# Variants of a minibinder against a YtkA-like domain

The surface covered by this 67-residue minibinder consisted of β-strands and adjoining loops on a YtkA-like domain-containing protein from Chloroflexota. It mixed nonpolar side chains with polar and charged ones. All structures and outcomes here were computed, and none was checked by experiment.

Target sequence: MDLFLHNANLLPRDQVRIERVAATPYPDGRRVKVEVDVTPFQERPNLEIVIRDQAQTLVATASVITPMHFKMEFNLHLRGIEDSAGDYRVQVQLYYEDIQSPQDTREIMLHIPGGS

Starting binder: NEPENYEVTVIDVEDDRVTIYIYAPGRQAAEVMRRALEFLRRRRYTGEKDVYYLNIETGELEYRRYQ

In silico complex, binder last:
Amino acid sequence: MDLFLHNANLLPRDQVRIERVAATPYPDGRRVKVEVDVTPFQERPNLEIVIRDQAQTLVATASVITPMHFKMEFNLHLRGIEDSAGDYRVQVQLYYEDIQSPQDTREIMLHIPGGS
Amino acid sequence: NEPENYEVTVIDVEDDRVTIYIYAPGRQAAEVMRRALEFLRRRRYTGEKDVYYLNIETGELEYRRYQ
């Protein structure tokens, strides 16, 4: 049974939201797995994912144009960091026309534990 | 106006490399690639780009590294 063929609750673009964002650091301390669930959509949205440190410096980004799935995961690489331990903000924006006018924005905190 | 059915994911990589995943029909591949490379230029990325292109009509996968 193909699960994708049976989703009858696809919603129009104005009802599509970010339903879940989760972030899990990899043991190597250089990558972060970001999971994003969105409302099952009739029209494909766009996503912008950014991770910033406590100083608000951008340390990772992913841009997703017209994704084909409602549940997604991405492996982001932290840039410019020798010691990744600390707290970060992970922001996901969902937009159709203009990233400066996102339809939904979600932000979560991510803690990367110190070495070992 | 809804574009042709394509998807692009651009992920920054730690060693001045980026990985680009493109899912597109053959008729759009060149234009989608050009837009993805231009997107990287605007973000001032100058390193190597690993591009994986899946033709969603044929299922064929191509790989190319760009400067």

The target's strands supplied E48, T61 through I65, F74 and H77, while its loops supplied R44, T66 through M68, R79 and I99. Each design applied replacements to the best binder so far, called the working design. The starting binder, which first held that role, could not be placed reliably on the target.

## Design 1: E2D, I11L and R43H

These replacements fell in a loop, the first strand and the helix of the binder, respectively, where the original residues had no dependable contacts. Grafting them onto the working design loosened its predicted grip. The placement remained uncertain, so contacts could not explain the decline, and the starting binder was kept.

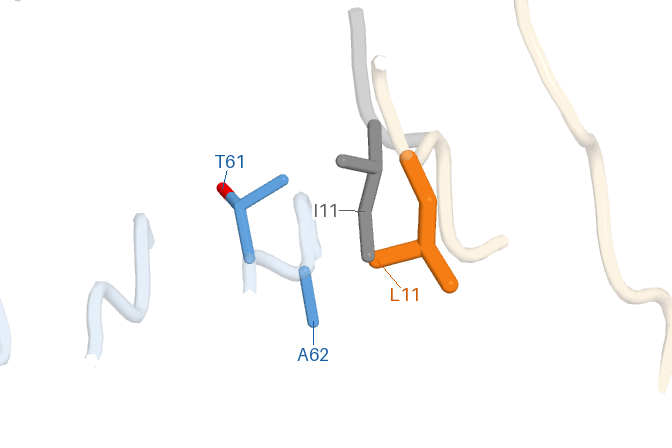
I11L near target T61 and A62, with the old binder laid onto the new pose, the old side chain gray, the new one orange and target residues blue. Here and below, any dashes link polar atoms that lie close in one sampled model; the text goes by what most predictions agree on, which may be fewer bonds.

## Design 2: T9N, D12L and R43Y

Binder T9 and D12 lay in the first strand and R43 in the helix, all without assignable partners. The complex bearing T9N, D12L and R43Y was predicted to be looser than the starting one. Again no trustworthy arrangement emerged, and the replacements were dropped without any one being singled out.

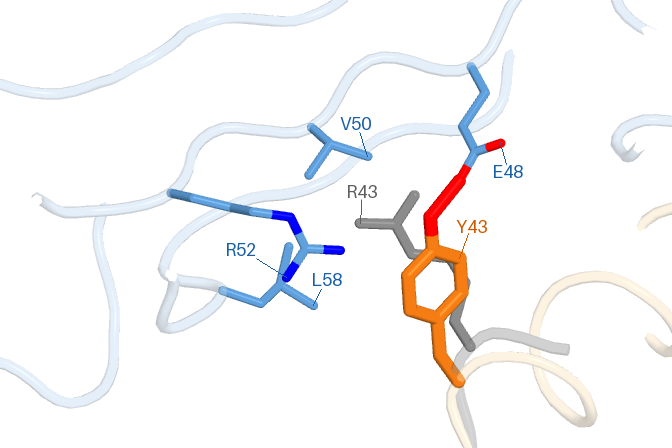
R43Y near target E48, V50, R52 and L58, with the old binder superimposed on the new pose.

## Design 3: E7Q

E7Q exchanged a carboxylate for a neutral amide in the binder's first strand, where the glutamate's contacts were unknown. It merited a look because it improved predicted binding, and it was carried forward.

The binder now had a well-defined position. Its Q7 lay against target V64, T66, P67 and M68 and hydrogen-bonded to the M68 backbone. Glutamine probably suited this largely nonpolar patch because it costs less to bury than glutamate and can also donate a hydrogen bond.

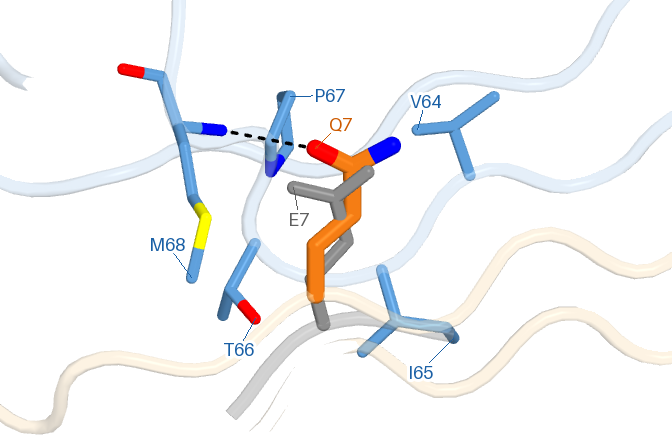
E7Q beside target V64, I65, T66, P67 and M68.

## Design 4: V13R

Farther along the strand, binder V13 only grazed target H77 and R79. The expected effect of V13R on affinity was beneficial, and it joined the working design. The arginine rested on target H77, and a backbone hydrogen bond linked it to target R79. Its longer side chain may have reached the histidine ring more easily.

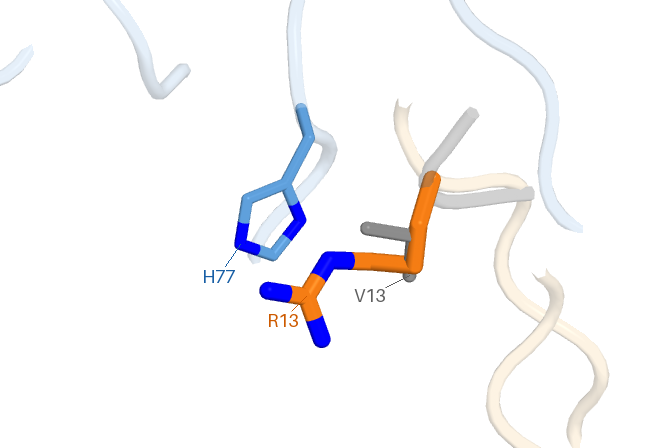
V13R beside target H77.

## Design 5: T19E

T19, in the binder's second strand, had no persistent contact with the target. Adding T19E to the working design tightened its modelled grip, and the replacement was retained. The glutamate merely brushed target H77. Attraction to the region around target R79 was conceivable, but so faint a contact did not explain the gain.

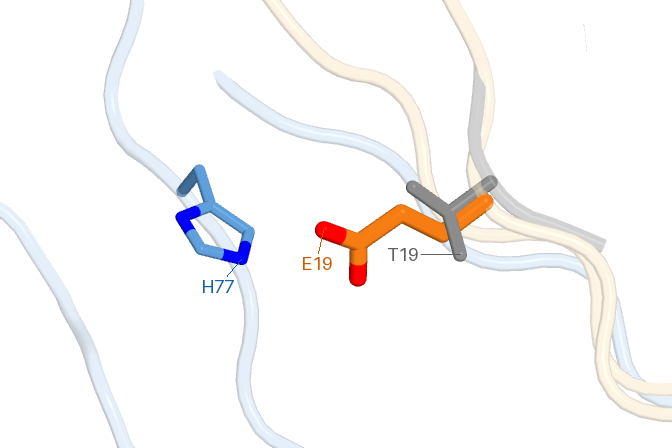
T19E with target H77.

## Design 6: I11L

Binder I11, in the first strand, lightly touched target T61, A62, N75, L76 and H77. With I11L alone, the complex was predicted to be looser, so isoleucine stayed. Leucine settled against target A62 but gave up the other light contacts. The β-branched isoleucine may have fitted this spot better, or better supported the strand.

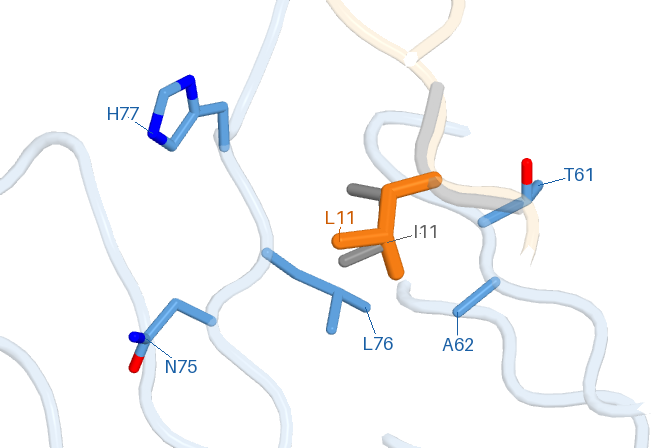
I11L among target T61, A62, N75, L76 and H77.

## Design 7: R13V and F39V

Binder R13 had engaged target H77 and R79, while F39 in the helix lay on target S63 and I65. The pairing of R13V and F39V deserved attention because it improved computed binding, and both were carried forward.

The valines preserved the packing, although the backbone hydrogen bond at position 13 disappeared. Binder D15 and R42 gained salt bridges to target R79 and E48, respectively, and binder E4 met target T66. Hydrogen bonds from binder N5 to target R44 and binder D12 to target T61 were lost, as was binder R43's bridge to target E48. A smaller residue at 39 may have let the helix reseat, but neither replacement was isolated here.

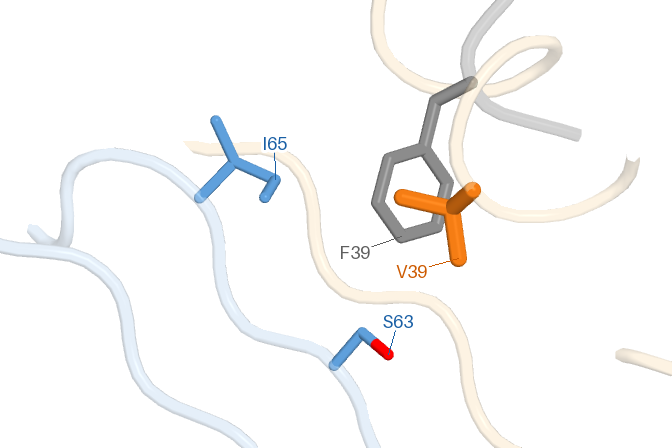
F39V beside target S63 and I65.

## Design 8: Y23P

Y23, in the binder's second strand, skimmed target M68. The predicted effect of Y23P on affinity was severely detrimental, and tyrosine was kept.

Proline made no lasting target contact. Binder E4 left target T66, and binder R42 left target E48 and I99, although binder Y6 gained target M68 and binder R43 took over the salt bridge. Proline lacks a backbone amide hydrogen, so it probably disturbed the binder's own sheet.

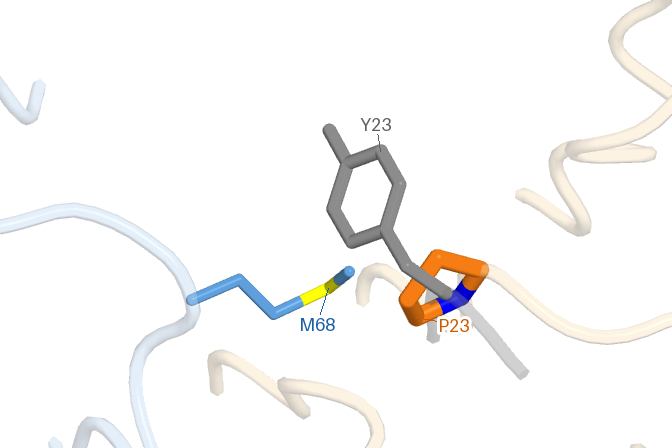
Y23P with target M68.

## Design 9: Y45F

Y45F removed a hydroxyl from a binder loop residue that had no regular target partner. Grafting it onto the working design greatly loosened the predicted grip, and it was set aside. Phenylalanine also stayed off the target, yet binder E4 lost target T66 and binder R42 lost its bridge to target E48. Direct contacts did not explain the loss, which suggested an indirect effect.

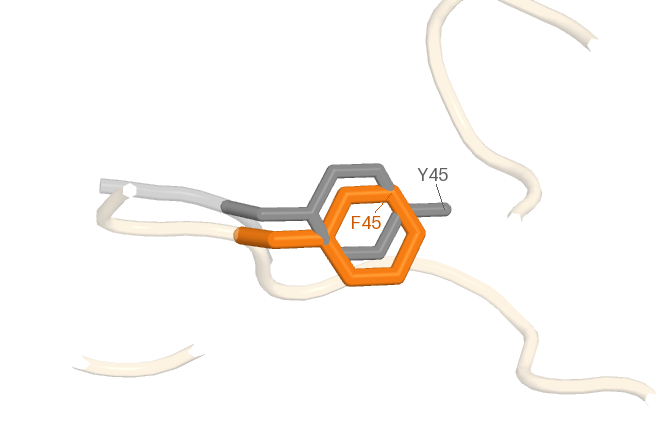
Y45F, with no target residue near enough to be drawn.

## Design 10: T9Q

Binder T9, in the first strand, rested against target F74. The complex bearing T9Q was expected to be far looser, and threonine remained.

Glutamine still reached target F74, and binder D12 gained a hydrogen bond to the target T61 backbone. However, binder Q7, D15 and V39 lost contact with target V64, R79 and I65, respectively. The longer, more flexible side chain may have shifted a strand that compact threonine had held in place.

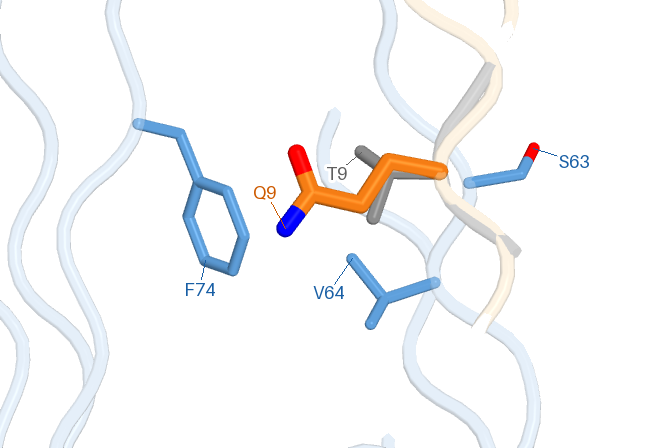
T9Q among target S63, V64 and F74.

## Design 11: V13E

Binder V13 now leaned on target H77. V13E merited a look because it impaired predicted binding, and valine was kept. Glutamate hydrogen-bonded to target H77, while binder I11 gained packing on target A62 and L76, and binder D12 on target A60. The bridge from binder D15 to target R79 vanished, however. Another acid beside binder D12, E14 and D15 may have concentrated too much negative charge.

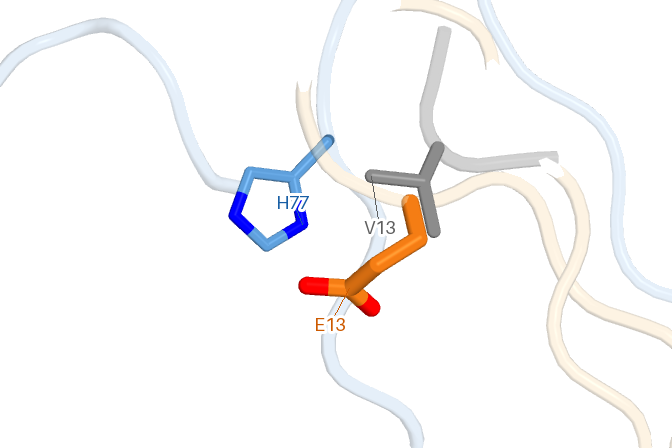
V13E beside target H77.

## Design 12: E4Q, Q7F and D12S

Binder E4 touched target T66 from a loop, and binder Q7 lay on target V64, P67 and M68, bonding to the M68 backbone. Binder D12 paired its backbone with target T61 and formed a salt bridge with target R79. The expected effect of E4Q, Q7F and D12S on affinity was strongly detrimental, and none was retained.

The binder no longer had a reliable position. Removing the amide at 7 and the charge at 12 may have released both ends of the strand, though the individual contributions could not be separated.

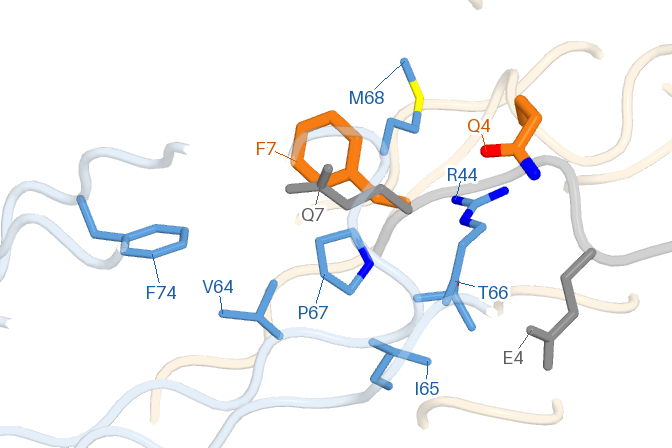
Q7F and E4Q with target R44, V64 through M68, and F74.

## Design 13: E4P, V32A and Y45F

Binder E4 lay on target T66, whereas V32 in the binder's helix and Y45 in its loop made no sustained target contact. Grafting E4P, V32A and Y45F onto the working design improved its predicted grip, and all three were carried forward.

Proline kept the contact with target T66, binder N5 regained its hydrogen bond to target R44, and binder I56 reached target M68. Proline may have stiffened the N-terminal loop in a useful shape, but it was never tested alone. Since Y45F by itself had done badly, its effect apparently depended on, or was outweighed by, its companions.

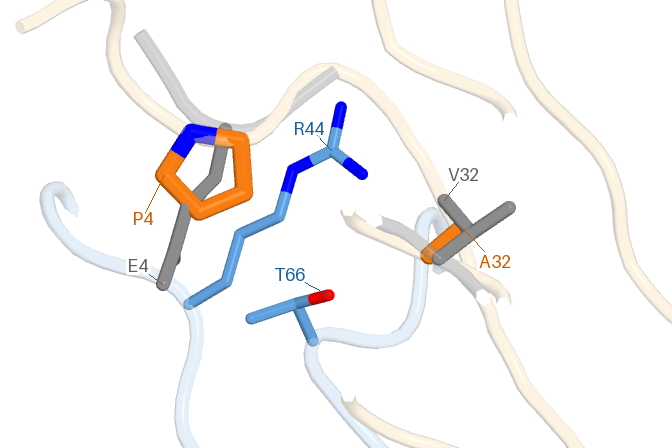
E4P and V32A, shown with target R44 and T66.

## Design 14: Q7V and D15N

Binder Q7 still engaged target V64, P67 and M68, and D15 bridged from a binder loop to target R79. The complex bearing Q7V and D15N was modelled as looser, and both were discarded.

Valine retained target P67 and M68 but lost V64 and the hydrogen bond, while asparagine found no stable partner. Binder T9 and I56 also left target F74 and M68, respectively, although binder R43 gained a hydrogen bond to target T61. Losing the amide's bond, the salt bridge or both could have caused the decline.

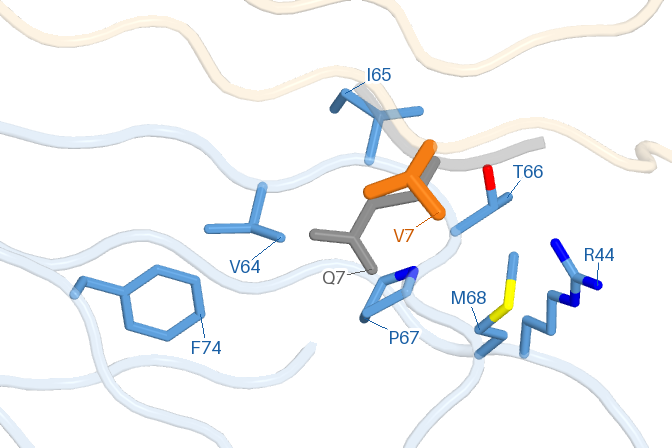
Q7V with target R44, V64 through M68, and F74.

## Design 15: V13L

V13L enlarged the binder side chain resting on target H77. It was notable for leaving predicted binding about where it was, and valine stayed. Leucine kept the histidine contact. Binder E14 gained a salt bridge to target R30 and packing on target R79, which may have offset the loss of binder D15's bridge to that same R79.

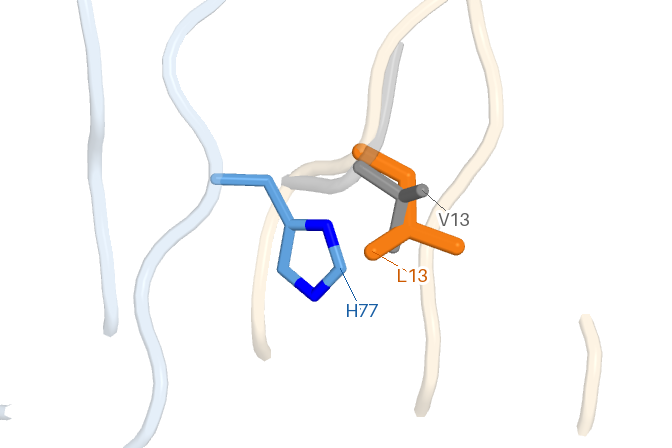
V13L beside target H77.

## Design 16: E14Q

Binder E14, at the end of the first strand, made only glancing contact with target R79. Essentially no effect on affinity was expected from E14Q, and the working design was unchanged. Glutamine touched that arginine just as lightly, suggesting that this charge contributed little.

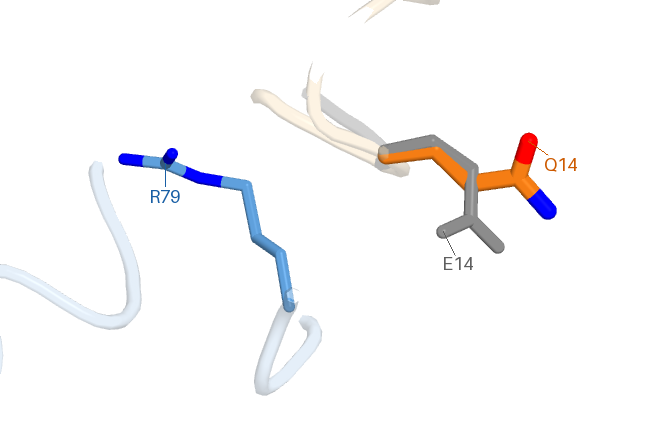
E14Q with target R79.

## The resulting binder

Design 13 was the best overall. It differed from the start by E4P, E7Q, T19E, V32A, F39V and Y45F, and it had far better predicted binding and a confidently modelled interface.

Final sequence: NEPPNYQVTVIDVEDDRVEIYIYAPGRQAAEAMRRALEVLRRRRFTGEKDVYYLNIETGELEYRRYQ

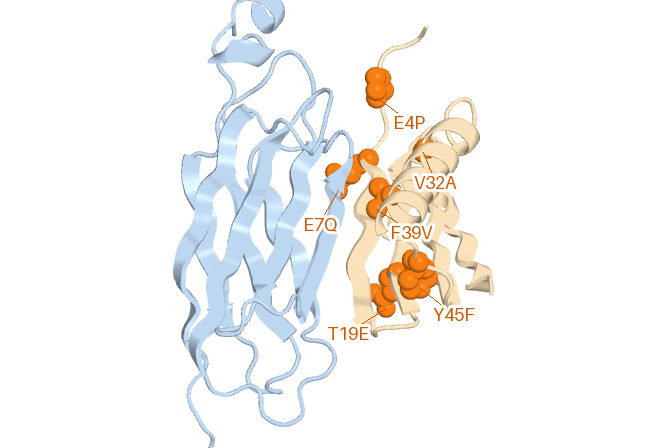
The whole final complex, with the target pale blue, the binder pale orange and side chains that differ from the start as orange spheres.

## What the target wanted from a binder

The predictions favored a binder strand paired with a target strand, with the backbones of binder V8, V10 and D12 bonded to target I65, S63 and T61, respectively. Along that binder strand, they preferred a neutral amide at 7 to reach the target M68 backbone, compact threonine at 9 against target F74, and isoleucine over leucine at 11. Position 13, facing target H77, accepted valine, leucine or, in an earlier background, arginine. Aspartates at binder 12 and 15 complemented target R79, while the charge at 14 appeared dispensable.

In the favored model, the binder's helix covered target I65 with R35 and V39, met target E48 and I99 with R42, and hydrogen-bonded to target S63 through R43. The binder's loops added P4 on target T66, N5 at target R44 and I56 on target M68.

The predictions disfavored an acid at binder 7 or 13, glutamine at 9, proline at 23 in the second strand, and combinations that removed both the amide at 7 and an aspartate facing target R79. They also argued against treating positions off the interface as free to change, since phenylalanine at binder 45 fared well only alongside E4P and V32A.